# A Minibinder Against a Zinc-Finger-Containing Protein

The binder covered a mixed surface on a zinc-finger-containing protein from Burkholderia pseudomallei: a hydrophobic N-terminal helix, an arginine-rich helix and the neighbouring loops.

Target sequence: MNVMKTAFANAGITPKYEPVTPWNPSRRAIRRVLNPLPAPTACRFCGGDVKIVRNSEIYGRDFGEWPWAYLCGGCRAYVGMHPLTAIPLGTLADNDTRAARMRAKAAFNPLWQRDGMTRSQAYSWLAARLGIAVGECHVGWFDIEMCDRVVAVIHQEHQ

Starting binder, 63 residues: MSNEEKLIEILHQELLKRMGLDPGMSIEELEDFMFERVDDMSKEDFDLFALLINALDEYEDNQ

A model of the two together, with the target as the first chain:
């Protein structure tokens, strides 16, 4: 920010704005999220209250440039937010759900990272194999069973 | 040129420069590029991006 102060001063500009936070999110950022999930208010695992926290409450220090999350006060299930919004990246996840999602991503991501498909092609292919709409094909929305189906579908294709 | 328009132009060009992108790239293309790389940018670059996004929100409010 300091390097930009001279440029702003030379142009006669003093930027004034409210900080972007989960309580004052960007409208442009919100519009970019397709099929936004509602904010969780109760934990689907233990029924506990869900609060917005900085992810330092989870990791001991801030991680990432948008370090906000929904956290269950009871069982500590959590999920991050899309940048500059309060829209959850997916459904709340406990440790087992996060582990399952990591396995699903590890099986799926090579299709578009290494194996020559575009990301869009890979997601369309996966959605068709899972029998869901493309707009619903987000690993961060999947429970453990669906994550296991992703892995099975990928392994079946390689058999 | 309004103060919002000047701010937007300054940030637009500075972010294109920082990202190593074509100076002719549109704001929409810059947004797409930067949203896809949030995990891979510095805090300073993210703060400038957030300022641009805020300025664009304000500009739209005044139209």
């Amino acid at each position: 920010m300091n390097v930009m102060k001279t440029a702003f001063a030379n142009a006669g500009i003093t930027p004034k704005y409210e900080p972007v936070t989960p309580w004052n999110p960007s409208r442009r950022a919100i519009r970019r999220v397709l099929n936004p999930l509602p904010a969780p208010t109760a934990c689907r695992f233990c029924g506990g209250d869900v609060k917005i926290v900085r992810n330092s409450e989870i990791y001991g220090r801030d991680f990432g440039e948008w370090p906000w999350a929904y956290l269950c006060g009871g069982c500590r299930a959590y999920v991050g937010m899309h940048p500059l919004t309060a829209i959850p990246l997916g459904t709340l996840a406990d440790n087992d759900t996060r582990a399952a999602r990591m396995r699903a991503k590890a099986a799926f991501n090579p299709l578009w990272q290494r194996d020559g498909m575009t990301r869009s092609q890979a997601y369309s292919w996966l959605a068709a194999r899972l029998g869901i709409a493309v707009g619903e094909c987000h690993v961060g929305w999947f429970d453990i069973e669906m994550c296991d189906r992703v892995v099975a579908v990928i392994h079946q294709e390689h058999q | 040129m309004s103060n919002e328009e000047k701010l937007i132009e300054i940030l637009h060009q500075e972010l294109l420069k920082r990202m190593g992108l074509d100076p002719g790239m549109s704001i929409e293309e810059l947004e797409d590029f930067m949203f896809e790389r949030v995990d891979d940018m510095s805090k300073e670059d993210f703060d400038l991006f957030a300022l641009l996004i805020n300025a664009l929100d304000e500009y739209e409010d005044n139209q």

The binder's first helix lay against target Met4, Phe8 and Ile13, its second reached Arg28, Arg32 and Leu84, and its third ran from Met4 and Glu65 to the arginines. All structures and outcomes here were computed, and none was measured in a laboratory. Each design was made from the running best, initially the starting binder.

## F46M

Binder Phe46, in the third helix, rested against target Glu65, Trp66 and Leu84. With F46M, the binder was predicted to bind far less avidly than the running best. Methionine kept two of these neighbours but lost Trp66, suggesting that a flexible chain filled the site less well than a flat ring.

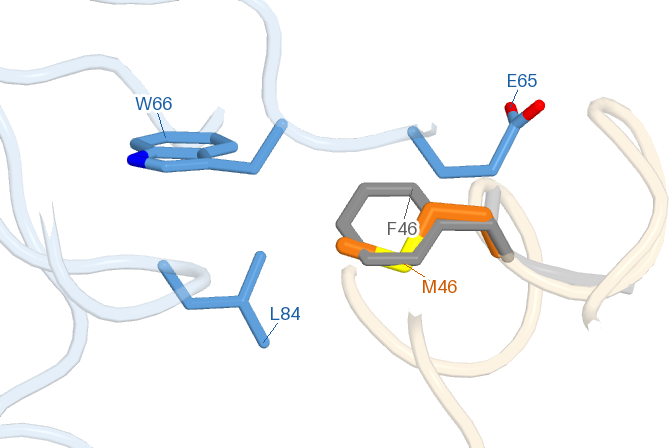
F46M beside target Glu65, Trp66 and Leu84, with the old side chain gray, the new one orange and target residues blue. In every panel, a dashed line is a polar contact in that particular model; only those that persist from model to model count as bonds in the text.

## K43Q

Binder Lys43, in the third helix, only grazed target Glu65. K43Q moved predicted binding essentially nowhere and was not kept. Glutamine lay against Glu65 and hydrogen-bonded to its backbone, perhaps gaining little over bonding to water.

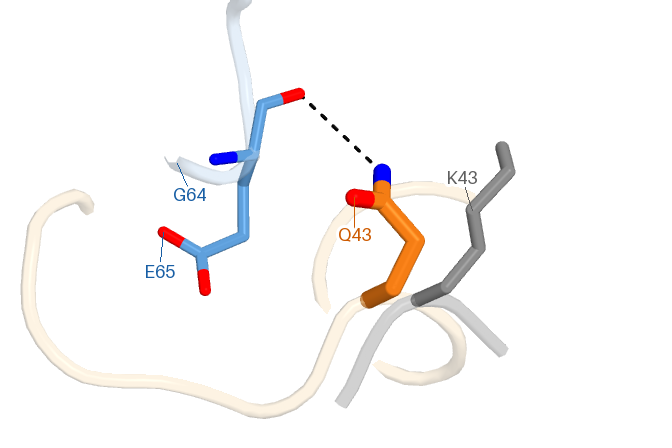
K43Q near target Gly64 and Glu65.

## E44Y

Binder Glu44 sat at the fringe of the interface, by target Met1 and Val3. With E44Y applied, modelled binding was roughly maintained, and the running best stood. Tyrosine merely brushed target Asn2 and Met4, probably burying too little surface to matter.

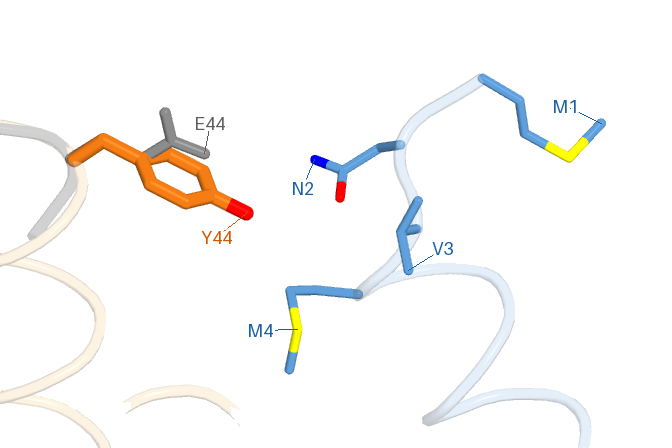
E44Y near target Met1, Asn2, Val3 and Met4.

## L7Y, E31Q and L56F

Binder Leu7, in the first helix, touched target Phe8, Ile13 and Pro15. Binder Glu31 formed a salt bridge with target Arg28, on which binder Leu56 also leaned. Together the substitutions destabilized the modelled complex. Tyrosine traded Ile13 for target Tyr17, glutamine reduced the salt bridge to a hydrogen bond, and phenylalanine stayed on Arg28. The lost charge may have contributed, though this design could not separate the effects.

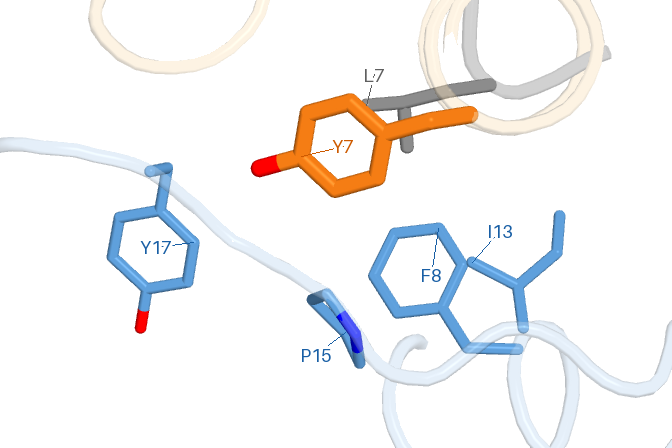
L7Y among target Phe8, Ile13, Pro15 and Tyr17.

## L48F, N54D and L56F

Along the binder's third helix, Leu48 met target Met4, Leu56 met Arg28, and Asn54 lay on Tyr17 while hydrogen-bonding to the Glu18 backbone. Following these substitutions, the binder was expected to bind much more weakly. Both phenylalanines kept the original partners, but aspartate made no lasting contact. Unlike an amide, a carboxylate cannot donate a hydrogen bond, which may explain part of the loss.

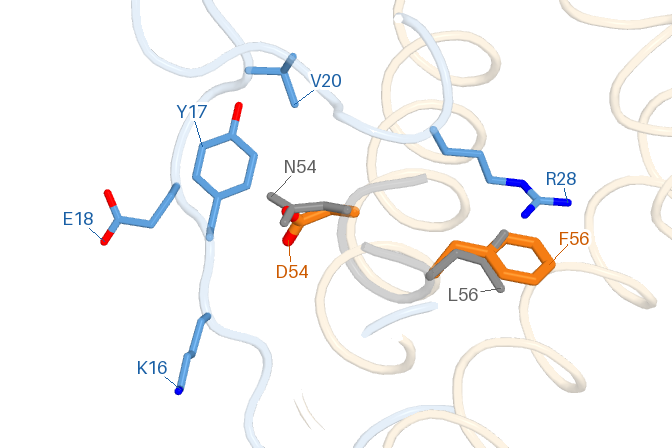
N54D and L56F with target Tyr17, Glu18, Val20 and Arg28.

## E31T

Binder Glu31 reached from the second helix to pair with target Arg28. Computed affinity after E31T stood below that of the running best. Threonine had no steady hold on the target, presumably being too short as well as uncharged.

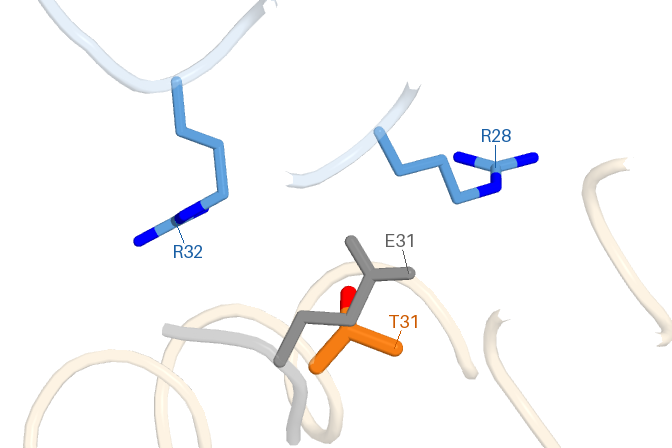
E31T near target Arg28 and Arg32.

## F46Y

F46Y added a hydroxyl to the binder ring lying among target Glu65, Trp66 and Leu84. This design was predicted to bind less avidly than the running best. Like methionine, tyrosine lost Trp66, but at a smaller cost, so the site appeared to prefer a ring without a polar tip.

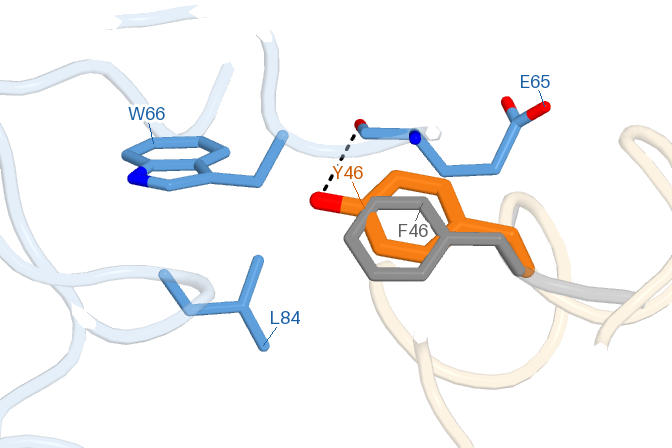
F46Y beside target Glu65, Trp66 and Leu84.

## I53T, L56T and E60R

Binder Ile53 touched target Leu84, while binder Leu56 touched Arg28 and Glu60 formed salt bridges with target Arg28 and Arg31. The substitutions pushed predicted binding downward. Both threonines were left with little or no contact, and the new arginine sat close to Arg28. Charge repulsion and lost hydrophobic contact were both plausible causes, despite a new salt bridge from binder Glu36 to target Arg32.

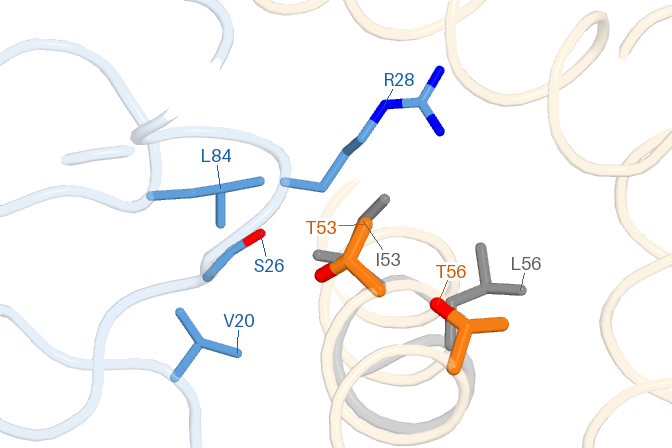
I53T and L56T with target Val20, Ser26, Arg28 and Leu84.

## E14P

Binder Glu14, in the first helix, lay against target Met4. With E14P applied, modelled binding was reduced. Proline still touched Met4, but binder Leu11 shifted from target Phe8 to Met4, and binder Leu48 lost Met4. Lacking a backbone amide hydrogen, proline may have distorted the helix.

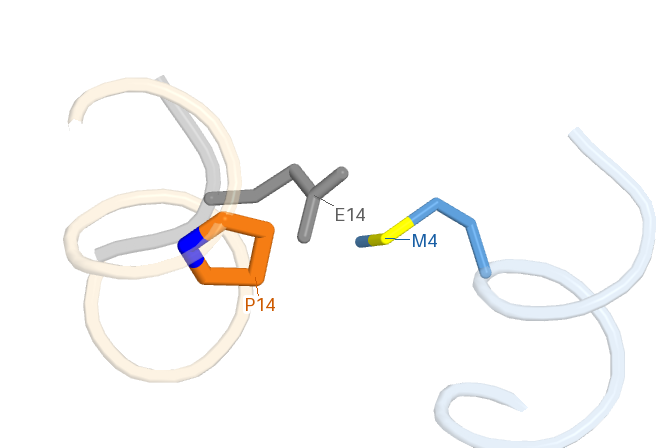
E14P beside target Met4.

## L48K

Binder Leu48 made a hydrophobic contact with target Met4. L48K destabilized the predicted complex. Lysine still reached Met4, so the contacts did not explain the loss, although a charge is probably costly beside this nonpolar patch.

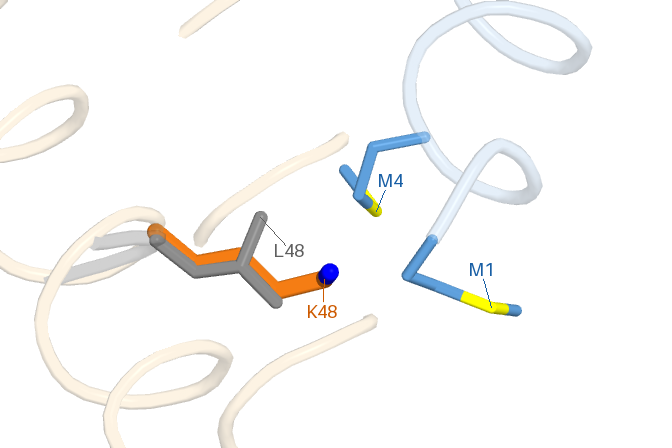
L48K near target Met1 and Met4.

## K43M, D47N and D57K

Binder Lys43 and Asp47 skimmed target Glu65 and Met1, respectively. Binder Asp57 was more engaged, hydrogen-bonding to target Ser26 and the backbone of Arg27 and Arg28. Following these substitutions, the binder was expected to bind far more weakly. It could not be placed reliably on the target, so its contacts were unknown. Aspartate suits the exposed amides at the start of a helix, and putting lysine among the arginines was a likely, though unisolated, cause.

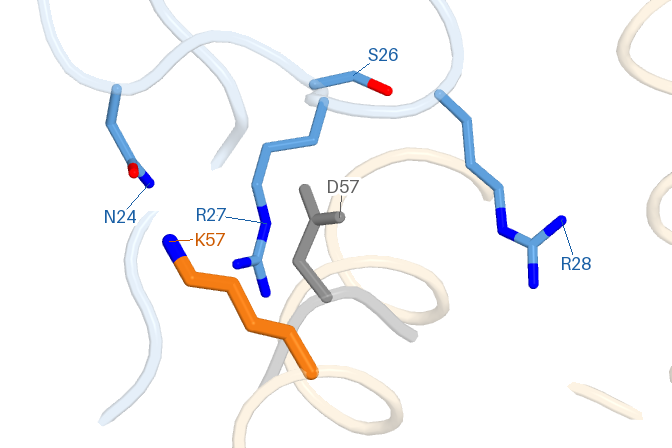
D57K with target Asn24, Ser26, Arg27 and Arg28.

## D32N

Binder Asp32, in the second helix, formed a salt bridge with target Arg32. Computed affinity after D32N stood about level with that of the running best, which was retained. Asparagine hydrogen-bonded to the same arginine, apparently an adequate replacement.

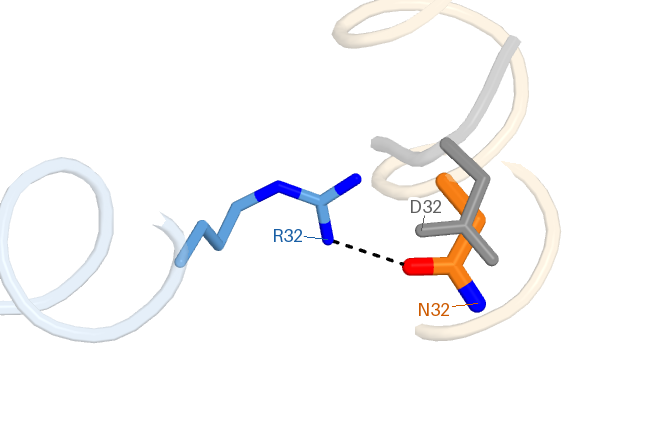
D32N beside target Arg32.

## E31Q

E31Q, now made alone, removed the charge that paired binder Glu31 with target Arg28. The binder was predicted to bind less avidly than the running best. Glutamine was long enough to hydrogen-bond to Arg28, yet it fell short as threonine had, implying that the charge itself mattered.

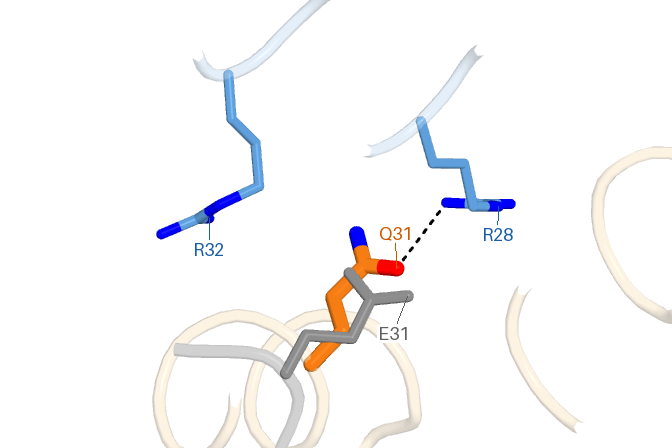
E31Q near target Arg28 and Arg32.

## L48F

L48F, also made alone, enlarged the binder side chain resting on target Met4. It pushed predicted binding downward. Phenylalanine kept Met4 and added target Met1, so lost contact was not the explanation. The rigid ring may simply have fitted less well.

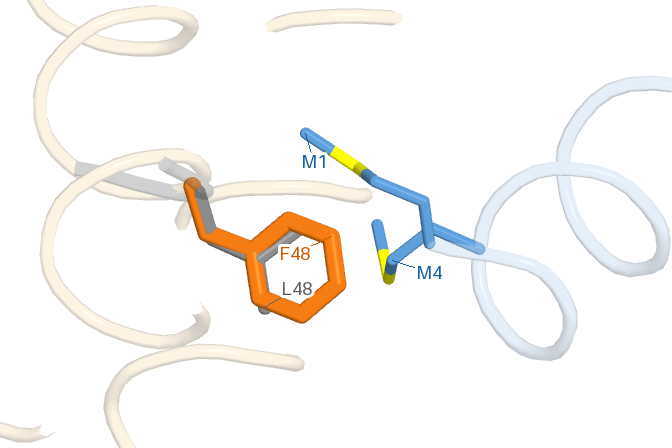
L48F near target Met1 and Met4.

## D57W

Binder Asp57 capped the arginine-rich helix through hydrogen bonds to target Ser26, Arg27 and Arg28. With D57W applied, modelled binding was reduced. Tryptophan spread over target Arg27, Arg28 and Arg31 without those bonds. Binder Asp61 also lost its salt bridge to Arg27, and binder Asn54 its bond to target Glu18. Bulk apparently could not replace these polar contacts.

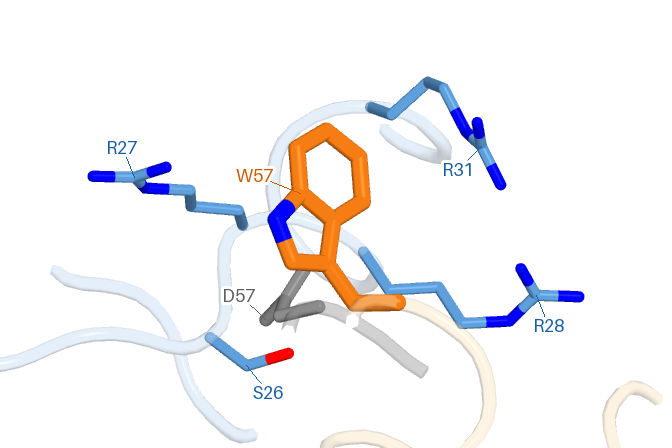
D57W with target Ser26, Arg27, Arg28 and Arg31.

## K6L, K43M and F49Q

Binder Lys6 lay on target Ile13, Lys43 grazed target Glu65, and Phe49 rested on target Leu84. The combination greatly destabilized the predicted complex, and no dependable bound arrangement emerged. Losing the phenylalanine may have disturbed the interface or the binder's own core. However, K43M appeared in both designs that could not be placed, so the cause remained open.

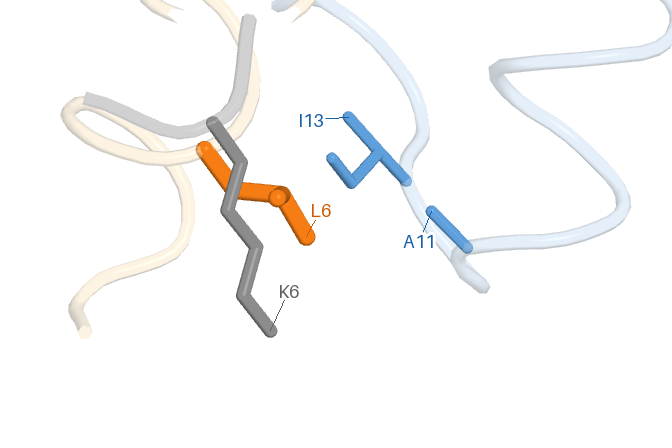
K6L near target Ala11 and Ile13.

## K43S, D47E and L48I

Binder Lys43 and Asp47 had only glancing contact with target Glu65 and Met1, while binder Leu48 sat on Met4. Following these substitutions, the binder was expected to bind more strongly, and it became the running best. Serine hydrogen-bonded to Glu65, glutamate remained peripheral, and isoleucine touched target Val3 as well as Met4. Elsewhere, binder Asn54 gained target Val20 and binder Leu51 lost Phe8. The short hydrogen-bond donor and the reshaped aliphatic contact may both have helped, but neither was tested alone.

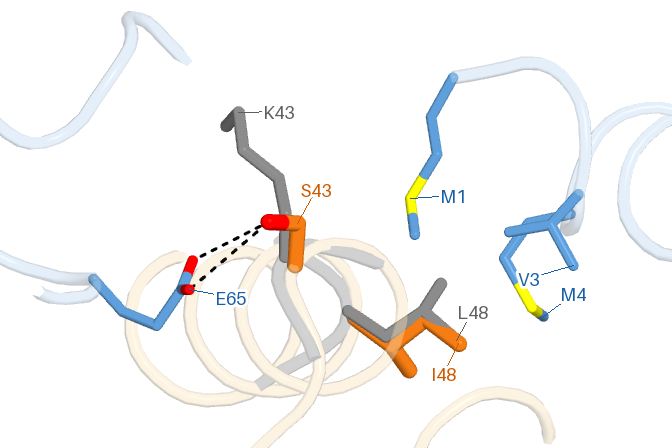
L48I and K43S with target Met1, Val3, Met4 and Glu65.

## N54Q

In the new running best, binder Asn54 lay against target Tyr17 and Val20 and hydrogen-bonded to the Glu18 backbone. Computed affinity after N54Q stood above that of the running best, and the substitution was kept. Glutamine had the same partners, while binder Leu51 regained target Phe8 and binder Phe49 lost Leu84. The contacts gave no clear explanation, though the longer amide may have let the helix settle more comfortably.

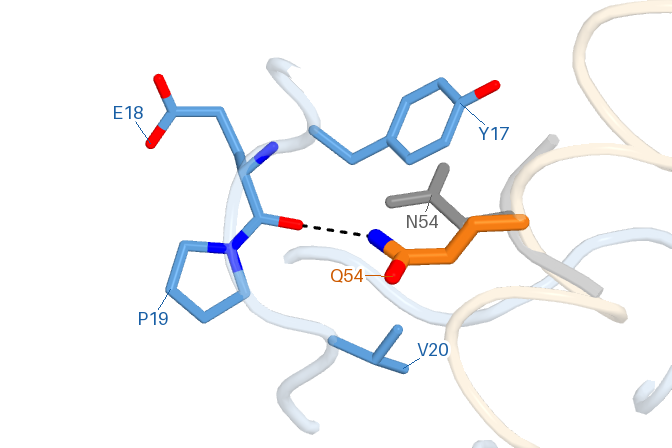
N54Q beside target Tyr17, Glu18, Pro19 and Val20.

## The final design and the target's preferences

The best design carried K43S, D47E, L48I and N54Q. Its interface was modelled with confidence, and it was predicted to bind far more strongly than the starting binder.

Final sequence: MSNEEKLIEILHQELLKRMGLDPGMSIEELEDFMFERVDDMSSEDFEIFALLIQALDEYEDNQ

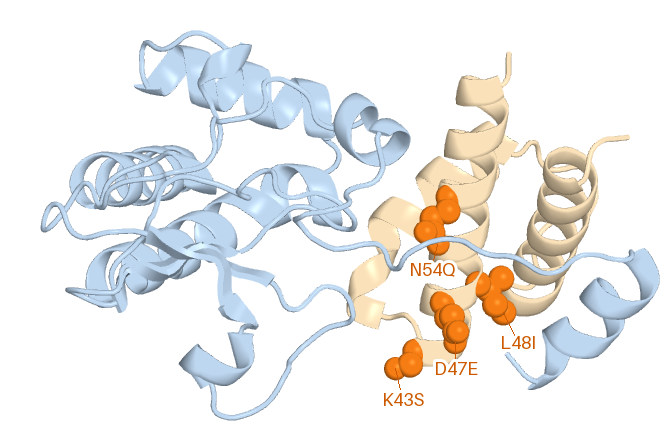
The final complex, with the target pale blue, the binder pale orange and the substituted side chains as orange spheres.

At the target's arginine-rich helix, the predictions favored acidic partners, most clearly binder Glu31 for Arg28 and binder Asp57 for Ser26 and the adjoining backbone. Binder Glu60 and Asp61 added salt bridges that were never tested singly, whereas position 32 tolerated a neutral amide.

On the nonpolar surfaces, they favored phenylalanine at binder position 46, against target Leu84 and Glu65. Its Trp66 contact was absent from the final model, so overall fit may have mattered more. Binder position 48 did best with leucine or isoleucine against target Met4, while binder Leu7, Leu11 and Leu51 covered target Phe8. At the loops, the predictions favored glutamine at binder position 54 and, less certainly, serine at 43.

They disfavored removing the binder's charge at 31 or 57, proline at 14, methionine or tyrosine at 46, and lysine or phenylalanine at 48. Positive charges facing the target's arginines also looked worth avoiding, although they were tried only alongside other substitutions.